Redesigning a minibinder for a hydroxylase-like domain, one step at a time

The target is a gamma-butyrobetaine hydroxylase-like N-terminal domain-containing protein from Verrucomicrobiota.

Target sequence: MKPTDIQIIGNEMAIKWENGDESFLSLAKLRKACPCAGCKGEMDVMGNTYKGPERPYKLTSFRIRSIKYVGGYAIQPIWEDDHSTGLYAYDYLRAVADSPGSE

Starting binder sequence: SLSPAEEEEREREGRRFIFEIVIQLKERGKELSEEEVERKVRELMDKYPRRAKKLFKSKEEAMRYAREIYRMVVSQ

This is the structural model for those sequences.
């Protein structure tokens, strides 16, 4: 399932999906769900995380400068704190948008 | 069928949604016109009709807020 429109409105990302669904999720929620190794930590073969997420956040950590589309299957937000290592595959992006959790 | 308190909150959220749009357009560093704000609000309501129904009673209400908020922001 692919997005047909993505816009930043205030502190939210608005996503229109090709099936007509709409998602609105906070940029803080998006940032905290960043899937890159620096944010999620790295896991060994036993499933243990041996490198934790990077901290602390700044105010600019929750503002998007631009969004790159990657290969027709993911987005790569470029954050105003210069973080850009997260690739959000569309299924993951949808899961983050649908997950419980207000921010 | 919203209570008065729920209706007041909906109006506040609708005005905030439009305010954010106006501020973002102004930050682009270009001279902003009332027509550009109305066009952007209409575009977003057309693309996100479920959100628009939660925020506004009608397109007429949304356009009224767009003009009102544009004039408030530009007058500063």

The structures here, and every effect on binding, were computed with a structure prediction model and its scoring of the interface; nothing was measured, so whether any of these proteins really binds is unknown.

For the F17Y + P49A variant, the predicted binding affinity declined by a large margin. In the starting design, F17 sat in the binder's helix 1 and packed against the target's I9, while P49, at the start of helix 3, only grazed the target's K16 and E22. The model could not place the variant with any confidence, so its contacts can't be compared. One plausible factor is that tyrosine brings a polar hydroxyl to a spot where phenylalanine met a greasy isoleucine. The starting design remained the working design.

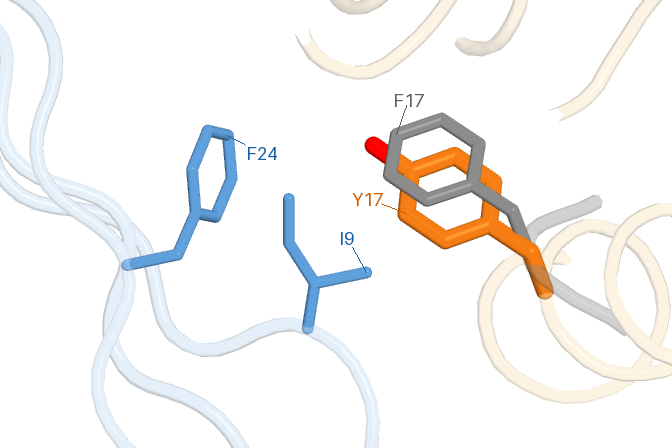
Close-up of F17Y, with the old side chain in gray, the new one in orange and the target's I9 and F24 in blue. Here and below, any dashes link polar atoms that lie close in one sampled model; only those that persist from model to model count as bonds in the text.

So here's the deal with the F17L + E20A + P49I variant: it was predicted to bind the target much worse. Two of these positions are in helix 1, where F17 packed on the target's I9 and E20 lay against its G10. P49 again had only a marginal contact with K16 and E22. No reliable pose came out for the variant, so the contacts can't say which of the three mutations did the harm. The working design did not change.

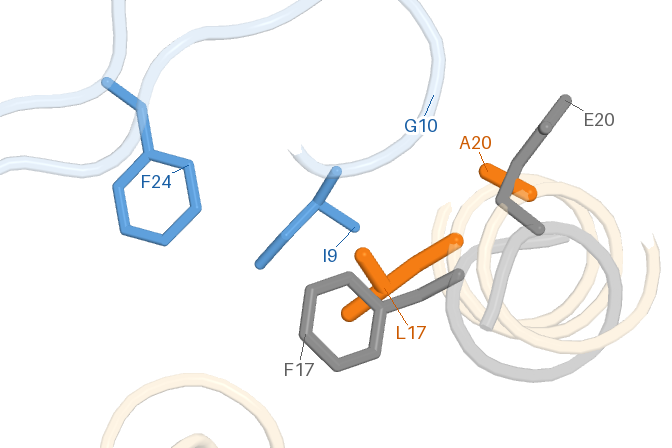
Close-up of F17L and E20A, laid onto the earlier design's pose, with the target's I9, G10 and F24.

One would expect the K47R + Y48F + R51K variant, compared with the working design, to bind the target about as tightly, according to the model. K47, near the end of helix 2, had a salt bridge with the target's D5, and R47 kept it. Y48, in the loop that follows, lost its hydrogen bonds to D5 and to the backbone of D5, A14 and K16, because phenylalanine has no hydroxyl. Its ring still packed on A14, I15, K16, E22 and F24. In helix 3, K51 lost R51's salt bridge with E12 but kept the backbone hydrogen bond to E22. The likely inference is that the aromatic ring supplies much of what Y48 offers. With no gain predicted, none of the three was carried forward.

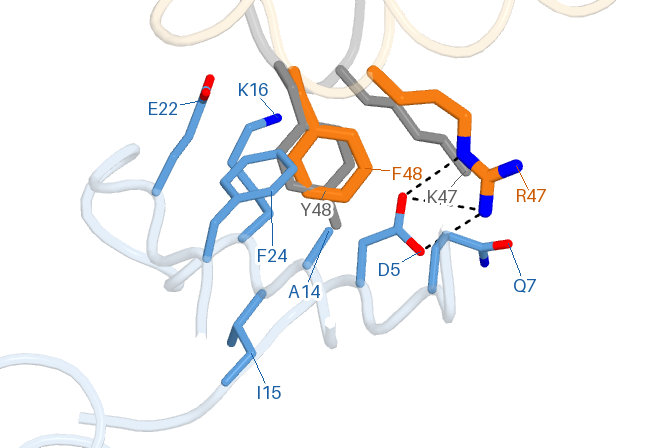
Close-up of Y48F and K47R, with the target's D5, Q7, A14, I15, K16, E22 and F24.

For the E43D + Y48N + R51H variant, the binding affinity was predicted to decline. The binder also settled in a different pose. N48 now packed on the target's M43 and H51 on its E42, far from the contacts that Y48 and R51 had made. E43, in helix 2, had barely reached Q7, and D43 had no steady contact at all. Asparagine is small and has no ring, which may be why the loop lost its hold on the original site. The working design stayed as it was.

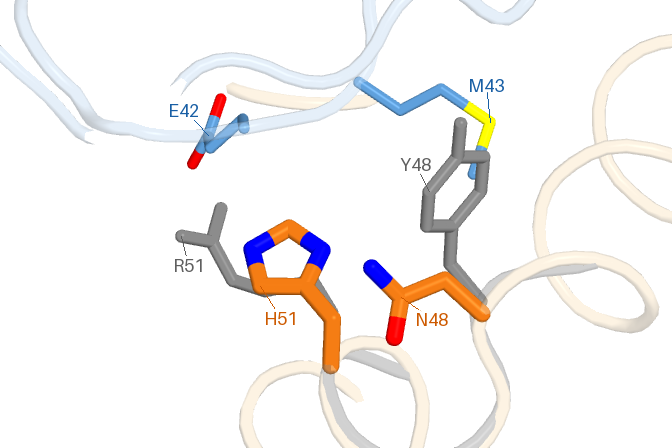
Close-up of Y48N and R51H, with the old binder laid onto the new pose and the target's E42 and M43 shown.

So here's the deal with the R28K + K47M variant: it was predicted to bind the target better. R28 lies in helix 1 and had no steady contact with the target before or after the change. At position 47, methionine gave up the lysine's salt bridge with D5, yet it packed on D5 and K16 and kept the backbone hydrogen bond to K16. A charged side chain pays a cost when it sheds water at an interface, and an uncharged one largely avoids it, which may explain the gain. Both mutations were carried forward, making this the new working design.

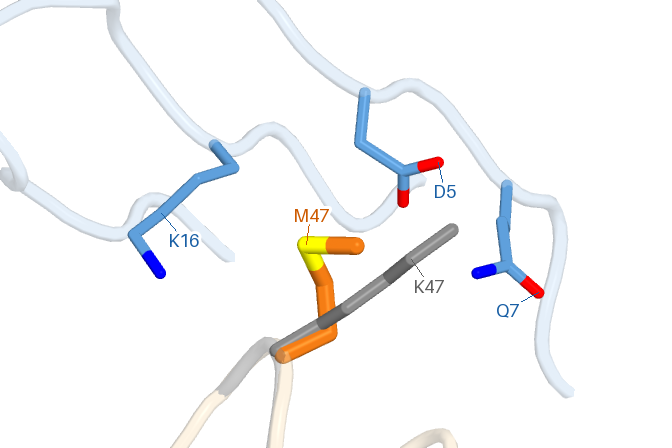
Close-up of K47M, with the target's D5, Q7 and K16.

One would expect the F17L + Y48R + R51H variant, compared with the working design, to bind the target far more weakly, if the model is right. Before the change, F17 packed on I9, Y48 combined hydrogen bonds to D5 and the backbone of A14 with broad packing, and R51 held its salt bridge with E12. The variant had no trustworthy pose. Arginine at 48 is long and charged and has no aromatic ring to lay over the target's A14, I15 and F24, which probably hurt. The mutations were dropped.

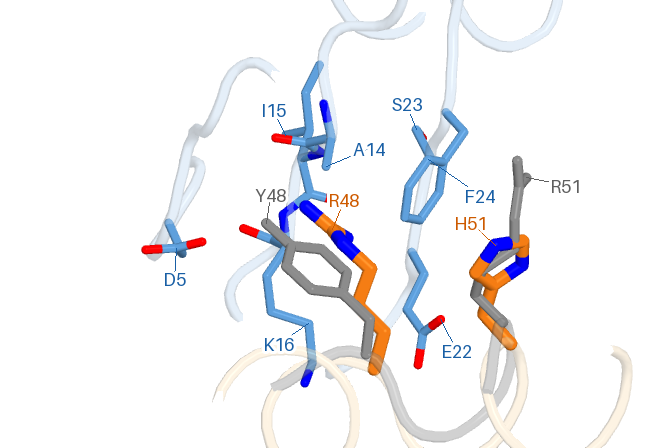
Close-up of Y48R and R51H, laid onto the earlier design's pose, with the target's D5, A14, I15, K16, E22, S23 and F24.

For the R50E + R51K variant, the predicted binding affinity declined sharply. Both positions are in helix 3. R50 had formed a salt bridge with the target's D21, packed on E22 and made a backbone hydrogen bond to E22, while R51 had paired with E12. The model was not confident about where the variant sits. Still, E50 puts a negative charge where the target already has D21 and E22, so repulsion is a reasonable suspect. The working design was kept.

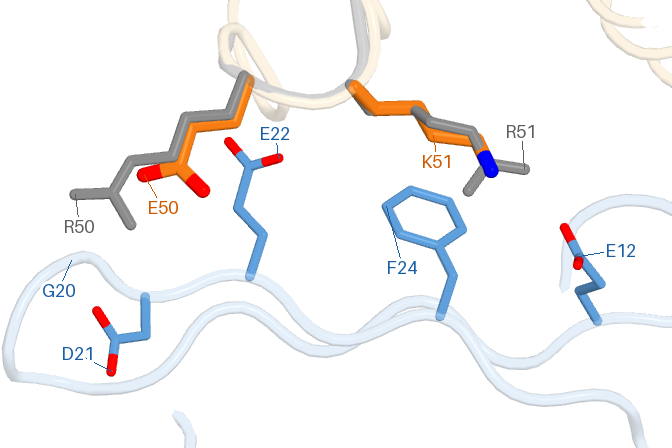
Close-up of R51K and R50E, with the target's E12, G20, D21, E22 and F24.

So here's the deal with the Y48K + R51N variant: it was predicted to bind the target much worse. Y48 had been the busiest contact in the interface, and R51 had its salt bridge with E12 along with packing on F24. Neither replacement could be placed reliably. Lysine lacks the ring and also brings a positive charge close to the target's K16, a likely handicap, though R51N changed at the same time. Neither mutation was kept.

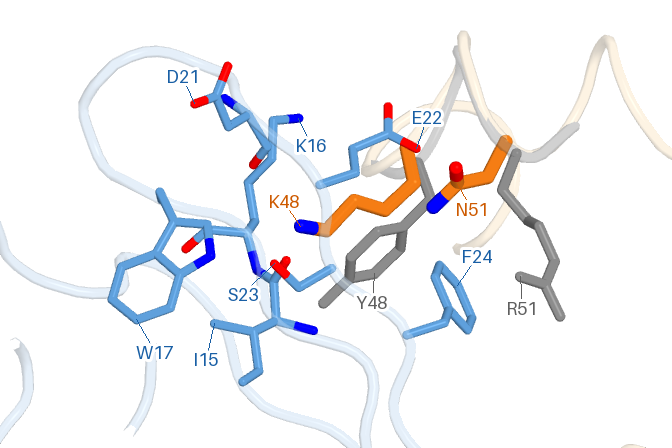
Close-up of Y48K and R51N, laid onto the earlier design's pose, with the target's I15, K16, W17, D21, E22, S23 and F24.

One would expect the Q24D + K40N variant, compared with the working design, to bind the target more weakly, by the model's estimate. Q24, in helix 1, had reached the backbone of I8 and G10 with its side chain and packed on I9. D24 kept only the hydrogen bond to G10's backbone. K40, in helix 2, had a hydrogen bond to Q7, and N40 had no steady contact. Both new side chains are shorter, which may be why they fell short. The working design stood.

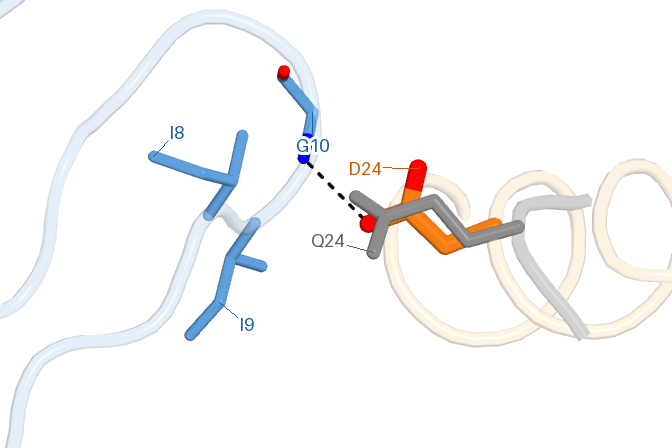
Close-up of Q24D, with the target's I8, I9 and G10.

For the F17M + L44G + P49L variant, the binding affinity was predicted to decline by a large margin. F17 in helix 1 and L44 in helix 2 had both packed on the target's I9, and P49 had little contact to lose. The variant's pose was too uncertain to read. Glycine has no side chain, so I9 presumably lost a partner at position 44, but the separate effects of F17M and P49L can't be told from this result. All three were discarded.

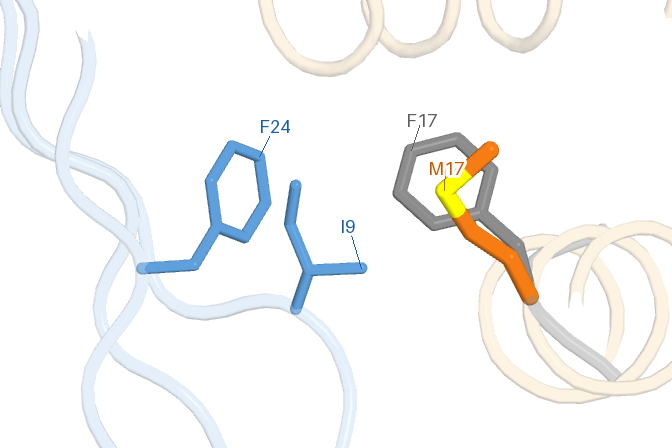
Close-up of F17M, laid onto the earlier design's pose, with the target's I9 and F24.

So here's the deal with the R50D + R51N variant: it was predicted to bind the target much worse. This time the pose was clear. Both residues kept their backbone hydrogen bonds to E22, D50 still packed on E22, and N51 still packed on F24. What vanished were the salt bridges with D21 and E12, and D50 now held a negative charge close to E22. That repulsion probably contributed. The working design was unchanged.

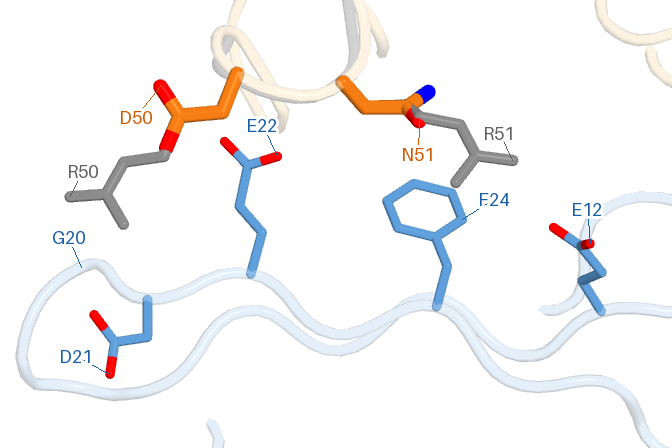
Close-up of R51N and R50D, with the target's E12, G20, D21, E22 and F24.

One would expect the E20G + Q24Y + R50S variant, compared with the working design, to bind the target more weakly, at least as modelled. G20 had only a trace of E20's contact with G10. Y24 lost the hydrogen bonds to I8 and G10 and the packing on I9, leaving a slight touch on I8. S50 kept the backbone hydrogen bond to E22 but lost the salt bridge with D21 and the packing, and M47 no longer packed on K16. A bulky tyrosine seems a poor stand-in for a slim glutamine, though the three effects can't be separated. None was kept.

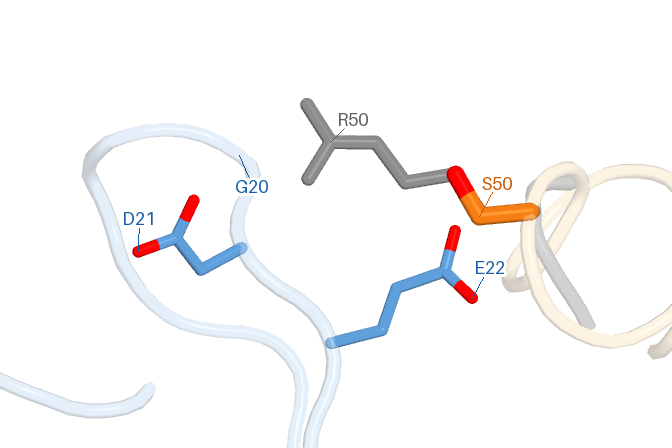
Close-up of R50S, with the target's G20, D21 and E22.

For the M47L + R50N variant, the predicted binding affinity improved. The contacts don't explain why. L47 kept the backbone hydrogen bond to K16 but lost methionine's packing on D5 and K16. N50 gave up the salt bridge with D21 while keeping its packing on E22 and its backbone hydrogen bond there. At least the result suggests that the R50 salt bridge was not essential. Both mutations were carried into the new working design.

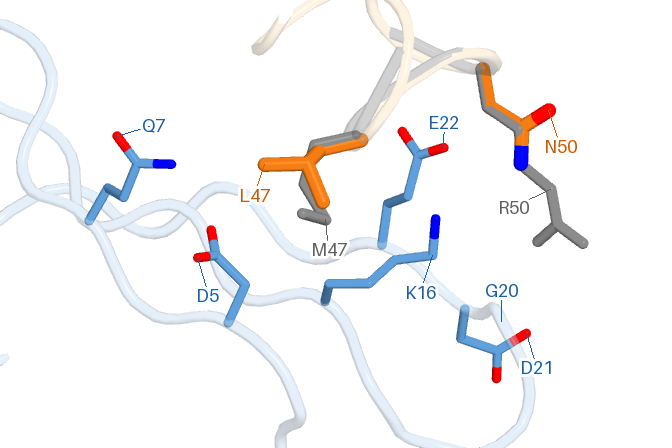
Close-up of M47L and R50N, with the target's D5, Q7, K16, G20, D21 and E22.

So here's the deal with the Y48K + P49K variant: it was predicted to bind the target much worse. In the working design, Y48 made hydrogen bonds to D5 and to the backbone of D5, A14 and K16, and packed on five target residues. P49 beside it barely met K16 and E22. The variant gave no dependable pose. Two adjacent lysines add positive charge near the target's K16, and the ring is gone, so a loss is unsurprising. The working design carried on without them.

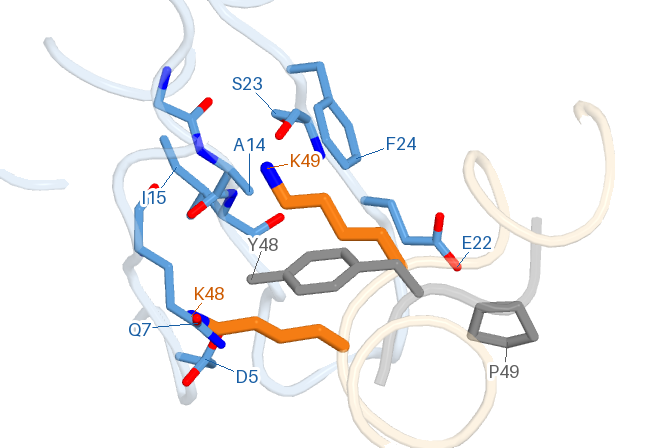
Close-up of Y48K and P49K, laid onto the earlier design's pose, with the target's D5, Q7, M13, A14, I15, E22, S23 and F24.

One would expect the L44I + L47Y variant, compared with the working design, to bind the target far more weakly, going by the prediction. Locally, little looked wrong: I44 still packed on I9, and Y47 gained packing on D5 and K16 while keeping its backbone hydrogen bond to K16. The losses were nearby, where K40 let go of Q7 and Y48 lost its hydrogen bonds to the backbone of D5 and K16. The bulk of Y47 may have disturbed its neighbors. Both mutations were rejected.

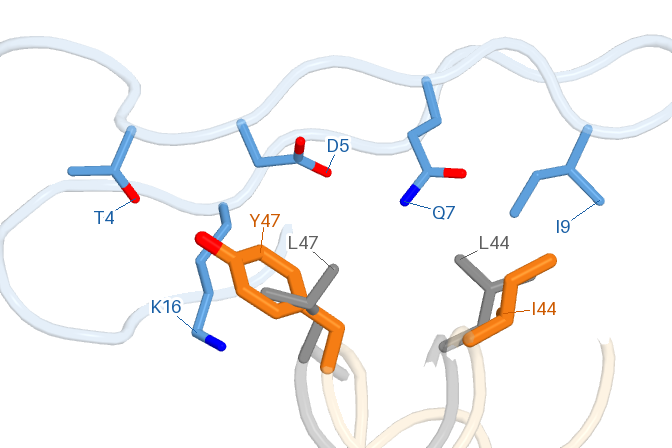
Close-up of L47Y and L44I, with the target's T4, D5, Q7, I9 and K16.

For the L47A + R51Y variant, the binding affinity was predicted to decline sharply. A47 kept the backbone hydrogen bond to K16, and Y51 kept its own to E22 as well as the packing on F24. However, tyrosine carries no positive charge, so the salt bridge with E12 was gone. Elsewhere, Q24 lost its packing on I9 and its hydrogen bond to G10's backbone, K40 lost Q7, and L44 gained packing on Q7. The missing charge may be part of the cause, but alanine's small size could be too. The working design held.

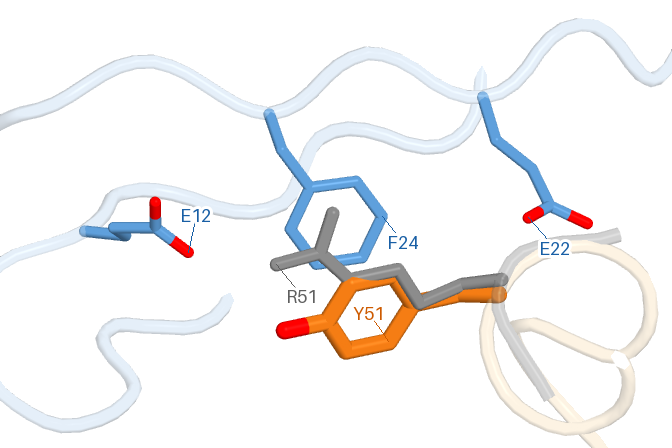
Close-up of R51Y, with the target's E12, E22 and F24.

So here's the deal with the E20T + Q24N variant: it was predicted to bind the target worse. T20 swapped the contact with G10 for packing on I9. N24 kept its hydrogen bond to the backbone of I8 but lost the one to G10, along with the packing on I9. Asparagine has the same amide group as glutamine on a shorter side chain, so reach is the likely problem there. Neither mutation was carried forward.

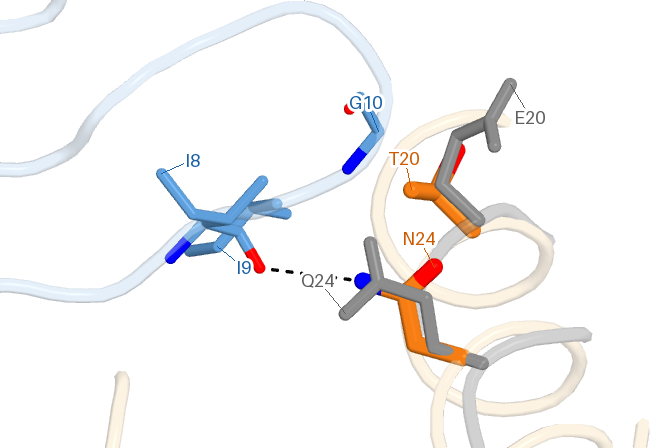
Close-up of Q24N and E20T, with the target's I8, I9 and G10.

One would expect the F17M + I21F + V37A variant, compared with the working design, to bind the target more tightly, on the model's reckoning. M17 packed on both I9 and F24, where F17 had met only I9. One turn along helix 1, I21 had barely touched I9, and F21 now packed on it. V37, in helix 2, had no steady contact, and neither did A37. L47 gained packing on D5, while K40 lost its hydrogen bond to Q7 and Y48 lost the one to D5's backbone. The larger aromatic surface at 21 may have made room for a slimmer residue at 17. All three mutations were kept.

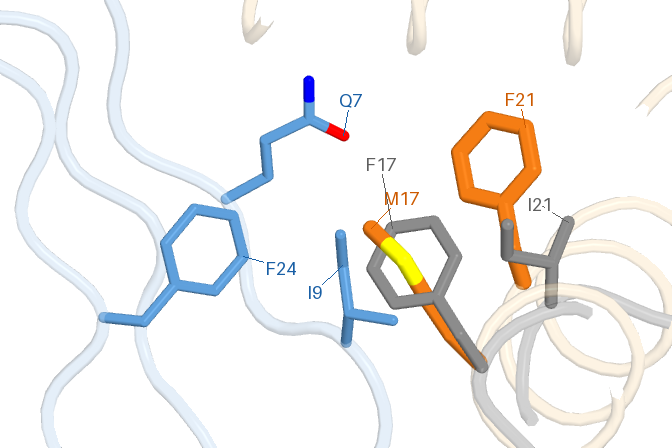
Close-up of F17M and I21F, with the target's Q7, I9 and F24.

That last variant is the best design overall, predicted to bind far more tightly than the starting one, with a confidently modelled interface. It carries F17M, I21F, R28K, V37A, K47L and R50N.

Final binder sequence: SLSPAEEEEREREGRRMIFEFVIQLKEKGKELSEEEAERKVRELMDLYPNRAKKLFKSKEEAMRYAREIYRMVVSQ

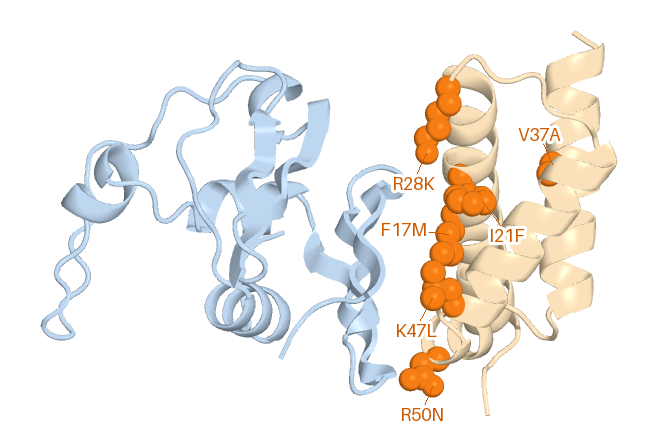
The whole final complex, with the target in pale blue, the binder in pale orange and the side chains that differ from the start as orange spheres.

What does this target want from a binder? Above all, the predictions favor an aromatic residue at position 48, resting on the target's A14, I15, K16, E22 and F24. Phenylalanine held steady there, in company with two other mutations, while asparagine, arginine and lysine all came with losses.

Around the target's I9, they favor greasy side chains from helices 1 and 2: M17, F21 and L44. Methionine at 17 came with a loss in one combination and a gain beside F21, so its value may depend on its neighbors. At 44, glycine and isoleucine both appeared in much weaker variants, never alone. Glutamine at 24 suits the exposed backbone of I8 and G10, and the aspartate, asparagine and tyrosine variants all fell behind. E20 is best left in place too, though it was only ever changed along with other residues.

At 47, the predictions favor a medium-sized, uncharged side chain. Methionine and leucine came with gains, arginine made no difference, and alanine and tyrosine came with large losses, each time with a partner mutation. At 50, near the target's D21 and E22, asparagine served well, while aspartate and glutamate are to be avoided, since like charges probably repel. Arginine at 51 pairs with E12 and is the safest choice, although lysine was tolerated once. Changes at P49 never came with a gain, but they were never tested alone, so leaving it as proline is a precaution rather than a proven rule.